Engineer: The target is a DUF4369 domain-containing protein from Pontibacter: MNKALHIVLLLLVFSCNQTEERAHVMEKEHLIKSFDIFTFSIEPGLSREASRDVEISKDGTVYLRLRDNREIKENYKVELDSQSLRKVFLLVDSMNIEALDTVYQDYFDGATYSLLLRNENDEIRTKGMDFPREVQRMLFDLVEIVERQKMIKTSNRHFSTTKDVLQPLPPGYVESKAVLDSL

The starting minibinder is: MSILDYKPENPEDLVEVLKEIARRAVESGEYKGIKLKRFGDRYYAFVEKDGKRYYIWFNPKTRKVEEEEV

In silico complex, binder last:
């Protein structure tokens, strides 16, 4: 009897603490700029990790494509829950994409990035290999958020950022227009 | 010495060979915009020299560093 009452009181205290934490998080989100669409591509330099194309809509719908260079491996659709979508809005706002210049890279083995942020009145495009480390980390944090969700296989689609991160093929390979058009 | 004359001590380690090619390309002052890439099992660099774009890579069949215009 006494232990059951103690447990109930502890649960009430934990519930109140969670409520205050949620309210604090929601208050911060009211200061965050929204977007209509955020599209990005990540192309590894020397790593054998998958190349990624990601498009996140305001409503939490995400399209994710995994590639090895031009070779499509799989396409996924993801529906973000509201908590994950709020984290996405926070991360994208924190990147401050408007302040990122197009970067011409002399970084030897880093990934190449292309970003497109669209909101009600404008579209911001940037690409580079030498983004600040925190921006690079936040892009991989976005990928982690998406890939932790239920990923449902879907048909291929166009991502406006993919061609920005591709390099010309090395000697002995021939570019295919049909392949490029499928990206 | 030209980067094309580089003879790697450990030619089987294609990633490290490519990184050494890139280091020498930087030191030479002849190249800019050096990007290291992988396509399949091939490792290569894209570079700019004299307003033109080149591939540079170690060819394991010829055992030479090769440069080819894009």
């Amino acid at each position: 009897m006494n232990k059951a009452l103690h447990i109930v009181l502890l649960l009430l205290v934990f519930s109140c603490n969670q409520t205050e934490e949620r309210a604090h998080v929601m208050e911060k989100e009211h200061l965050i700029k929204s977007f209509d669409i955020f599209t990005f591509s990540i192309e590894p330099g020397l790593s054998r990790e998958a190349s990624r194309d990601v498009e996140i809509s305001k409503d939490g719908t995400v399209y994710l494509r995994l590639r090895d260079n031009r070779e499509i491996k799989e396409n996924y659709k993801v529906e973000l829950d509201s908590q994950s979508l709020r984290k996405v809005f926070l991360l994208v706002d924190s990147m401050n994409i408007e302040a990122l210049d197009t970067v011409y890279q002399d970084y030897f083995d880093g990934a190449t990035y292309s970003l497109l942020l669209r909101n009600e009145n404008d579209e911001i495009r940037t690409k580079g290999m030498d983004f600040p480390r925190e921006v690079q980390r936040m892009l991989f944090d976005l990928v982690e958020i998406v890939e932790r969700q239920k990923m449902i296989k879907t048909s291929n689609r166009h991502f406006s950022t993919t061609k920005d991160v591709l390099q010309p093929l090395p000697p002995g390979y021939v570019e295919s227009k049909a392949v490029l058009d499928s990206l | 010495m030209s980067i094309l004359d580089y003879k790697p001590e450990n030619p089987e380690d294609l990633v490290e060979v490519l990184k050494e090619i890139a280091r020498r390309a930087v030191e030479s002052g002849e190249y800019k915009g050096i990007k290291l890439k992988r396509f399949g099992d091939r490792y290569y660099a894209f570079v700019e020299k004299d307003g033109k774009r080149y591939y540079i890579w170690f060819n394991p069949k010829t055992r030479k560093v090769e440069e080819e215009e894009v």

How does it sit?

Analyst: Its first strand pairs with the backbone of target G45 and F108. Binder R38 and D41 form salt bridges with target D68 and R48, respectively, while binder F39, Y44, F46 and Y55 cover the target's proline-rich Q167–Y173 loop. All structures and binding outcomes here are computed, with no experiment behind them.

Engineer: With that as the template, what does V26Q+F39L+R42T do to binding?

Analyst: Nothing notable is predicted, so the template stays. Helix residue Q26 reaches target F108, but L39 loses target L169 and T42 gives up a hydrogen bond to target P171. Gains and losses may cancel.

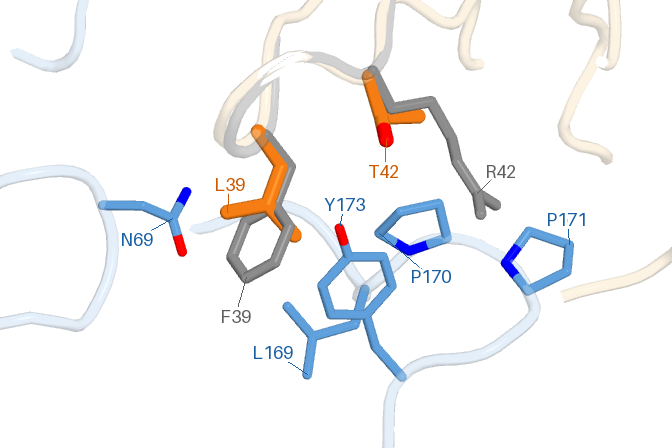
F39L and R42T near target N69, L169, P170 and P171, with old side chains gray, new ones orange and target residues blue. The close-ups each come from a single predicted structure, whose polar contacts are dashed; a bond that most other predictions lack is treated as absent in the text.

Engineer: Does K19R+I34V strengthen the binder's hold?

Analyst: Yes, predicted binding strengthens, and this becomes the template. On the helix, K19 only grazes the target, whereas the longer R19 lies against target L46 and forms a salt bridge with D109. V34 gains a backbone hydrogen bond to target F108. Either substitution could be responsible.

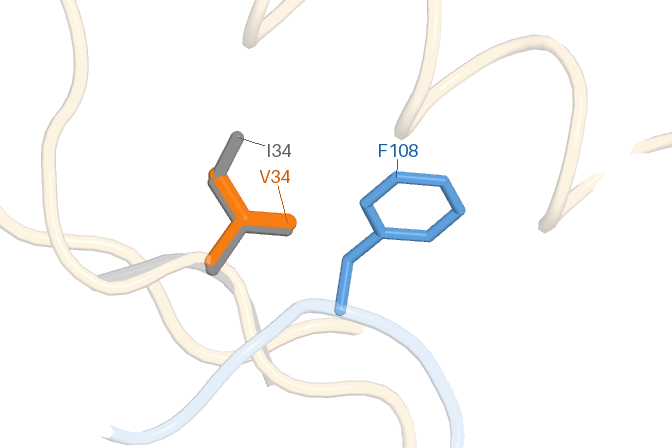
I34V beside target F108.

Engineer: Does the K35V+Y55N variant hold on more tightly?

Analyst: Seemingly not; its modelled grip stays similar. V35 still touches target M129. N55, on the third strand, keeps target P171 but loses L169 and P170, so a ring there appears dispensable.

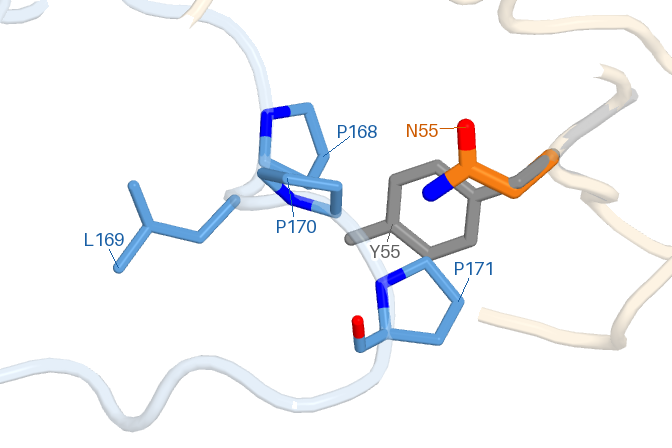
Y55N near target P168–P171.

Engineer: How would binding shift with Y43N+Y55W?

Analyst: It would probably not shift. The larger W55 spans target Q167–P171, but N43 trades a hydrogen bond with target R48 for contact with L46, and binder V34 and R42 lose hydrogen bonds.

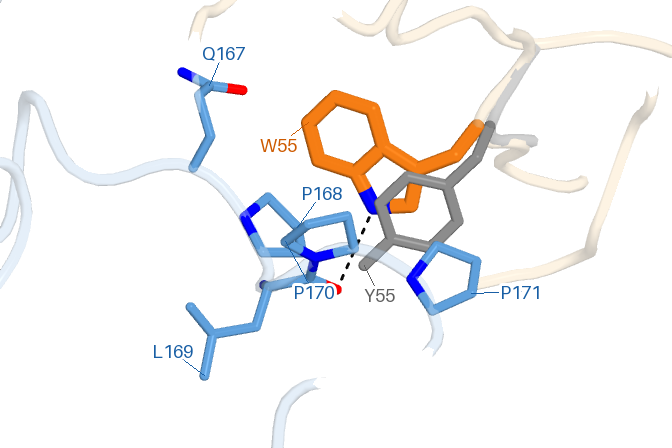
Y55W along target Q167–P171.

Engineer: Is V26M+R38L worth pursuing?

Analyst: No, it is predicted to bind worse. M26 gains target D106 and Y107. L38 keeps the backbone pairing with target G45, but leucine cannot reproduce arginine's salt bridge to D68 or hydrogen bond to S47, which is the likelier cost.

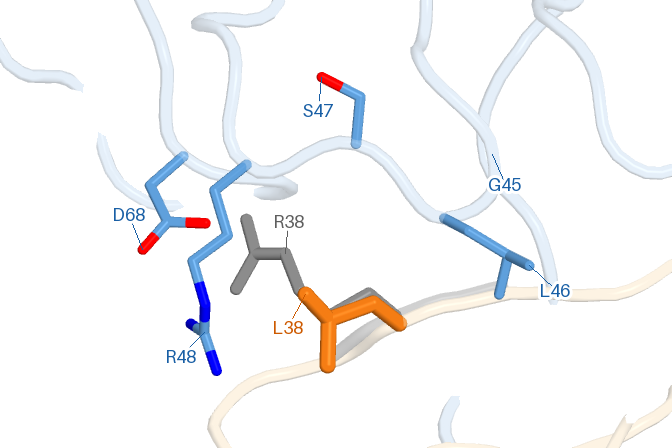
R38L among target G45–R48 and D68.

Engineer: So if I introduce L36F+D41A, does binding go down?

Analyst: Yes, it drops sharply in the prediction, leaving no reliable pose. Phenylalanine may crowd the spot where L36 fits against target L46 and D109, and alanine removes the loop's salt bridge to target R48.

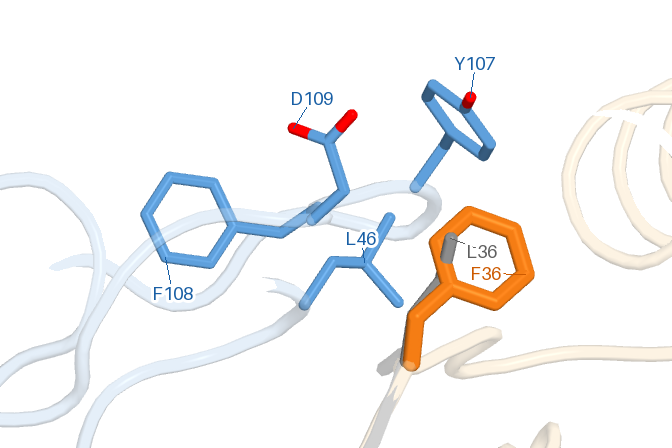
L36F near target L46 and Y107–D109.

Engineer: What does R38D+F39M do?

Analyst: It greatly weakens predicted binding, and the placement becomes uncertain. Aspartate would put a negative charge near target D68, while methionine removes the ring lying against target P170 and Y173.

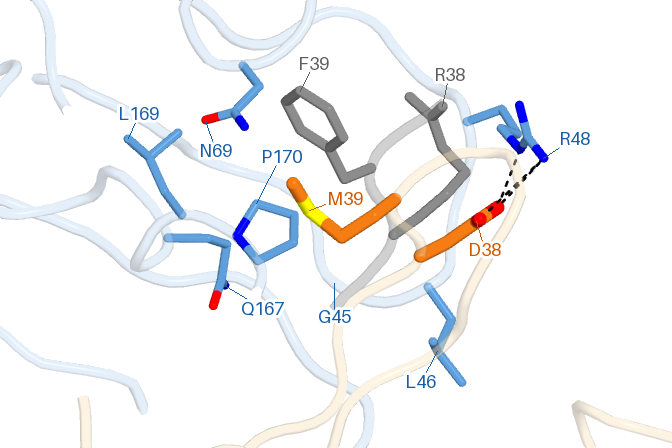
R38D and F39M near target G45, R48, N69 and P170.

Engineer: Does K35R+R38S strengthen the hold?

Analyst: No, modelled binding gets far weaker, with no dependable pose. Position 35, beside target M129, keeps its charge, so suspicion falls on serine, which is short and cannot form a salt bridge with target D68.

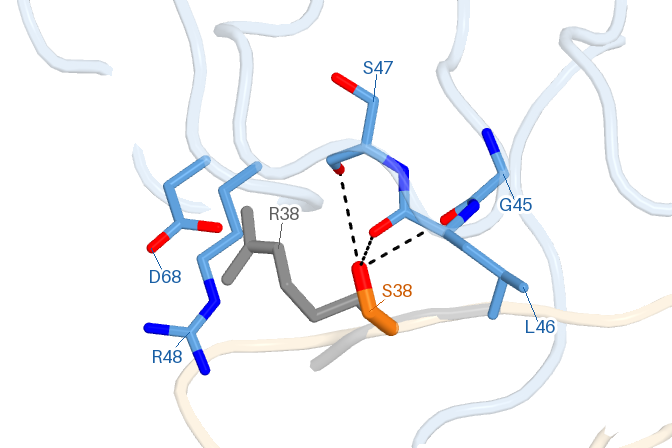
R38S beside target G45–R48 and D68.

Engineer: Does V34M+R42Y+Y44K grip more tightly?

Analyst: Seemingly not; its predicted grip loosens drastically and no clear pose emerges. In the template, V34 pairs with target F108, and R42 and Y44 on the second strand rest on target P170. Disturbing either patch could explain it.

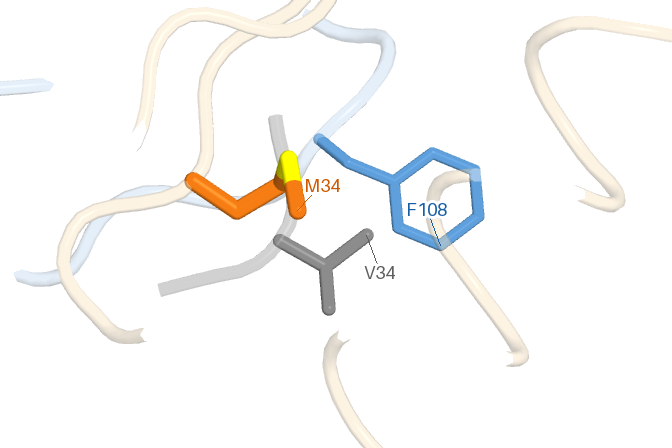
V34M beside target F108.

Engineer: How would binding shift with R19Q+F39K?

Analyst: It would likely weaken greatly; the model cannot place it reliably. Glutamine forfeits the salt bridge to target D109, and lysine brings charge to the largely nonpolar patch of target L169, P170 and Y173.

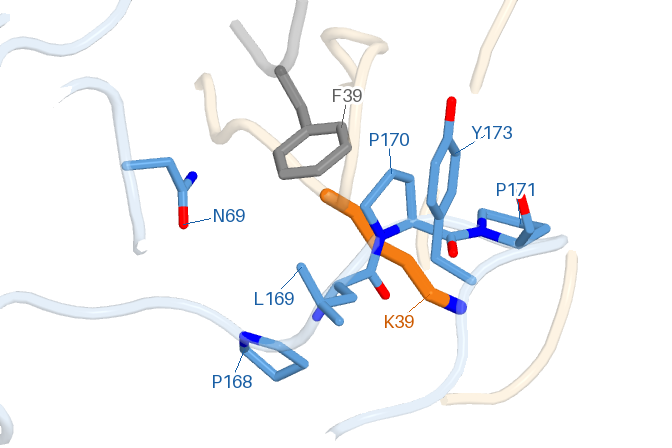
F39K, overlaid on the template's pose, near target N69, L169, P170 and Y173.

Engineer: Is R19L+K35R worth pursuing?

Analyst: Not for binding, which is predicted to be about unchanged. R35 still meets target M129, while L19 loses target L46 and D109, and contacts elsewhere rearrange. That salt bridge thus seems optional, pointing toward F39K in the previous variant. Tolerance of K35R likewise implicates R38S earlier.

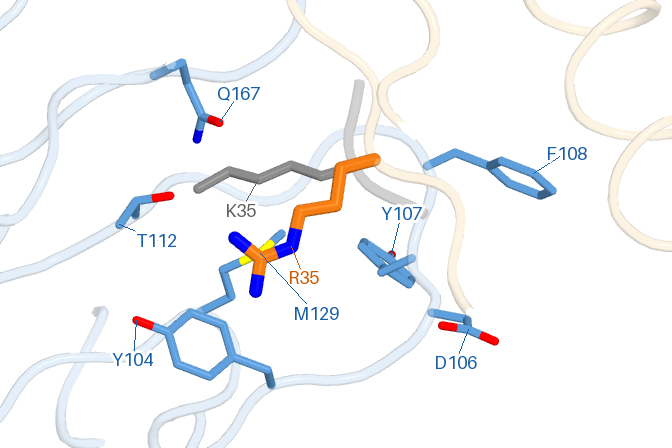
K35R near target F108, T112, M129 and Q167.

Engineer: If I introduce V15K+V34I+K37H, does binding go down?

Analyst: No, predicted binding goes up, making this the template. Helix residue K15 settles against target L46. The restored I34 pairs with the backbone of target D106 as well as F108, and touches Y107. H37 gives up lysine's salt bridge to target E43 but hydrogen-bonds to Q167 and contacts P168. No single substitution can be credited.

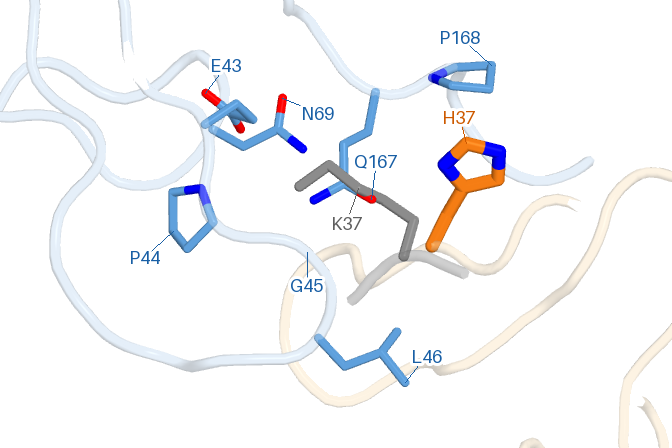
K37H near target E43, P44, Q167 and P168.

Engineer: What does A22S+G33V do?

Analyst: It severely weakens computed binding, leaving no trustworthy pose. Serine makes the helix's contact with target Y107 more polar, and valine adds bulk where G33 just brushes target D106.

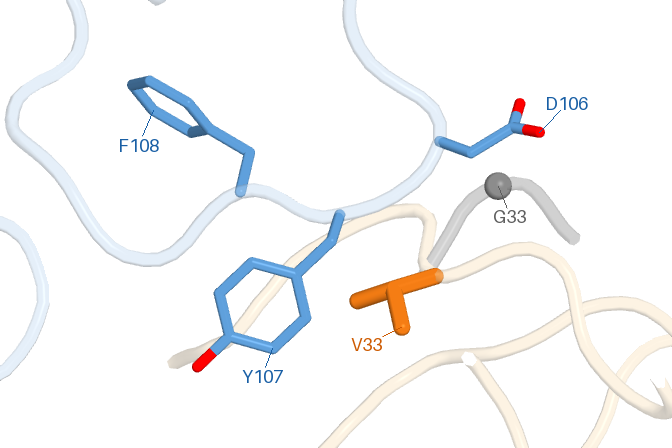
G33V, overlaid on the template's pose, beside target D106–F108.

Engineer: Does V26M+G33V strengthen the hold?

Analyst: Yes, it strengthens predicted binding and becomes the template. The pose shifts: position 26 moves from target Y107 to F108, and V33 joins it, giving that ring two hydrophobic neighbors. Binder L18 gains target L46, and K35 hydrogen-bonds to the backbone of target E43 and P44. Both substitutions also appear in weaker variants, so their effects seem to depend on context.

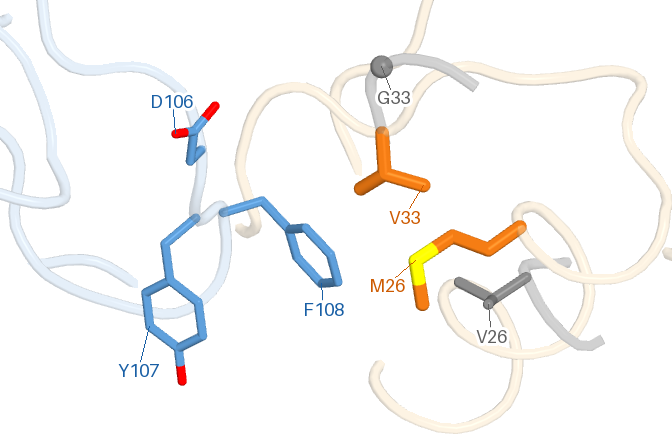
G33V and V26M beside target D106–F108.

Engineer: Does V33A+D41L hold on more tightly?

Analyst: Seemingly not; its modelled grip is far looser and its position unresolved. Alanine offers target F108 less surface, and leucine cannot pair with the charge of target R48.

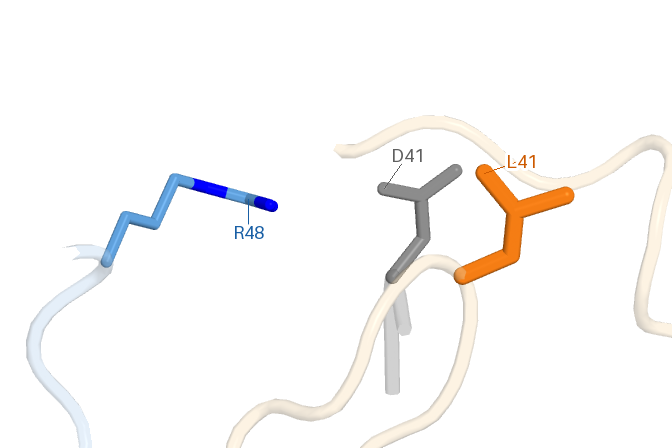
D41L, overlaid on the template's pose, beside target R48.

Engineer: How would binding shift with K35M+R38Y+D41N?

Analyst: It would likely weaken greatly, with no convincing pose. Methionine cannot make lysine's hydrogen bonds to target E43, P44 and T112, and the other substitutions remove the salt bridges to target D68 and R48. Their shares cannot be separated.

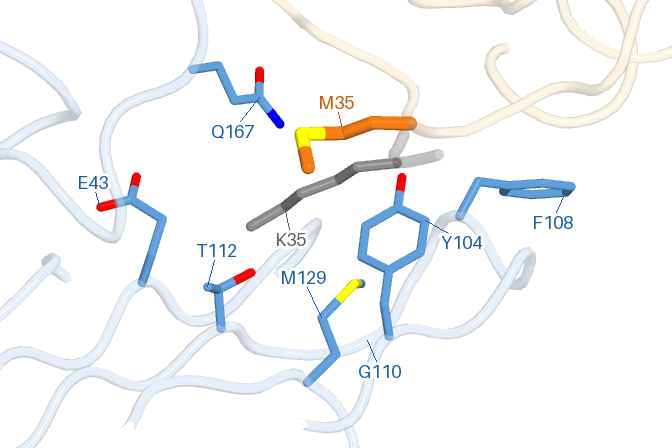
K35M near target E43, T112, M129 and Q167.

Engineer: Which design is best overall?

Analyst: The one carrying V15K+K19R+V26M+G33V+K37H, with position 34 back at isoleucine. It is predicted to bind far better than the start, with a confidently modelled interface: MSILDYKPENPEDLKEVLREIARRAMESGEYKVIKLHRFGDRYYAFVEKDGKRYYIWFNPKTRKVEEEEV

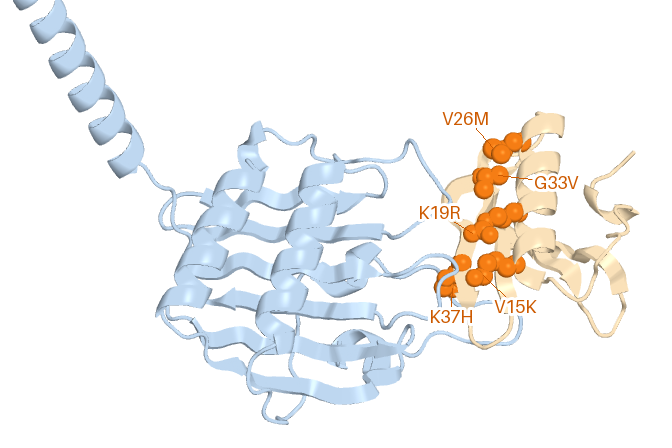
The final complex, target pale blue and binder pale orange, with side chains that differ from the start as orange spheres.

Engineer: What does this target want from a binder?

Analyst: The predictions favor a strand paired with target G45 and F108, with leucine at binder 36 and opposite charges nearby: binder R38 for target D68, and binder D41 for target R48. Every variant replacing either charge fares worse, though each carries other substitutions too.

They also favor hydrophobic side chains at binder 26 and 33 together around target F108, and a nonpolar residue at 39 against the proline-rich loop. Binder K35 supplies hydrogen bonds in the final pose, while positions 19 and 55 appear more forgiving. The predictions argue against losing the charges at 38 and 41 and, more tentatively, against extra bulk at 36, serine at 22 or lysine at 39.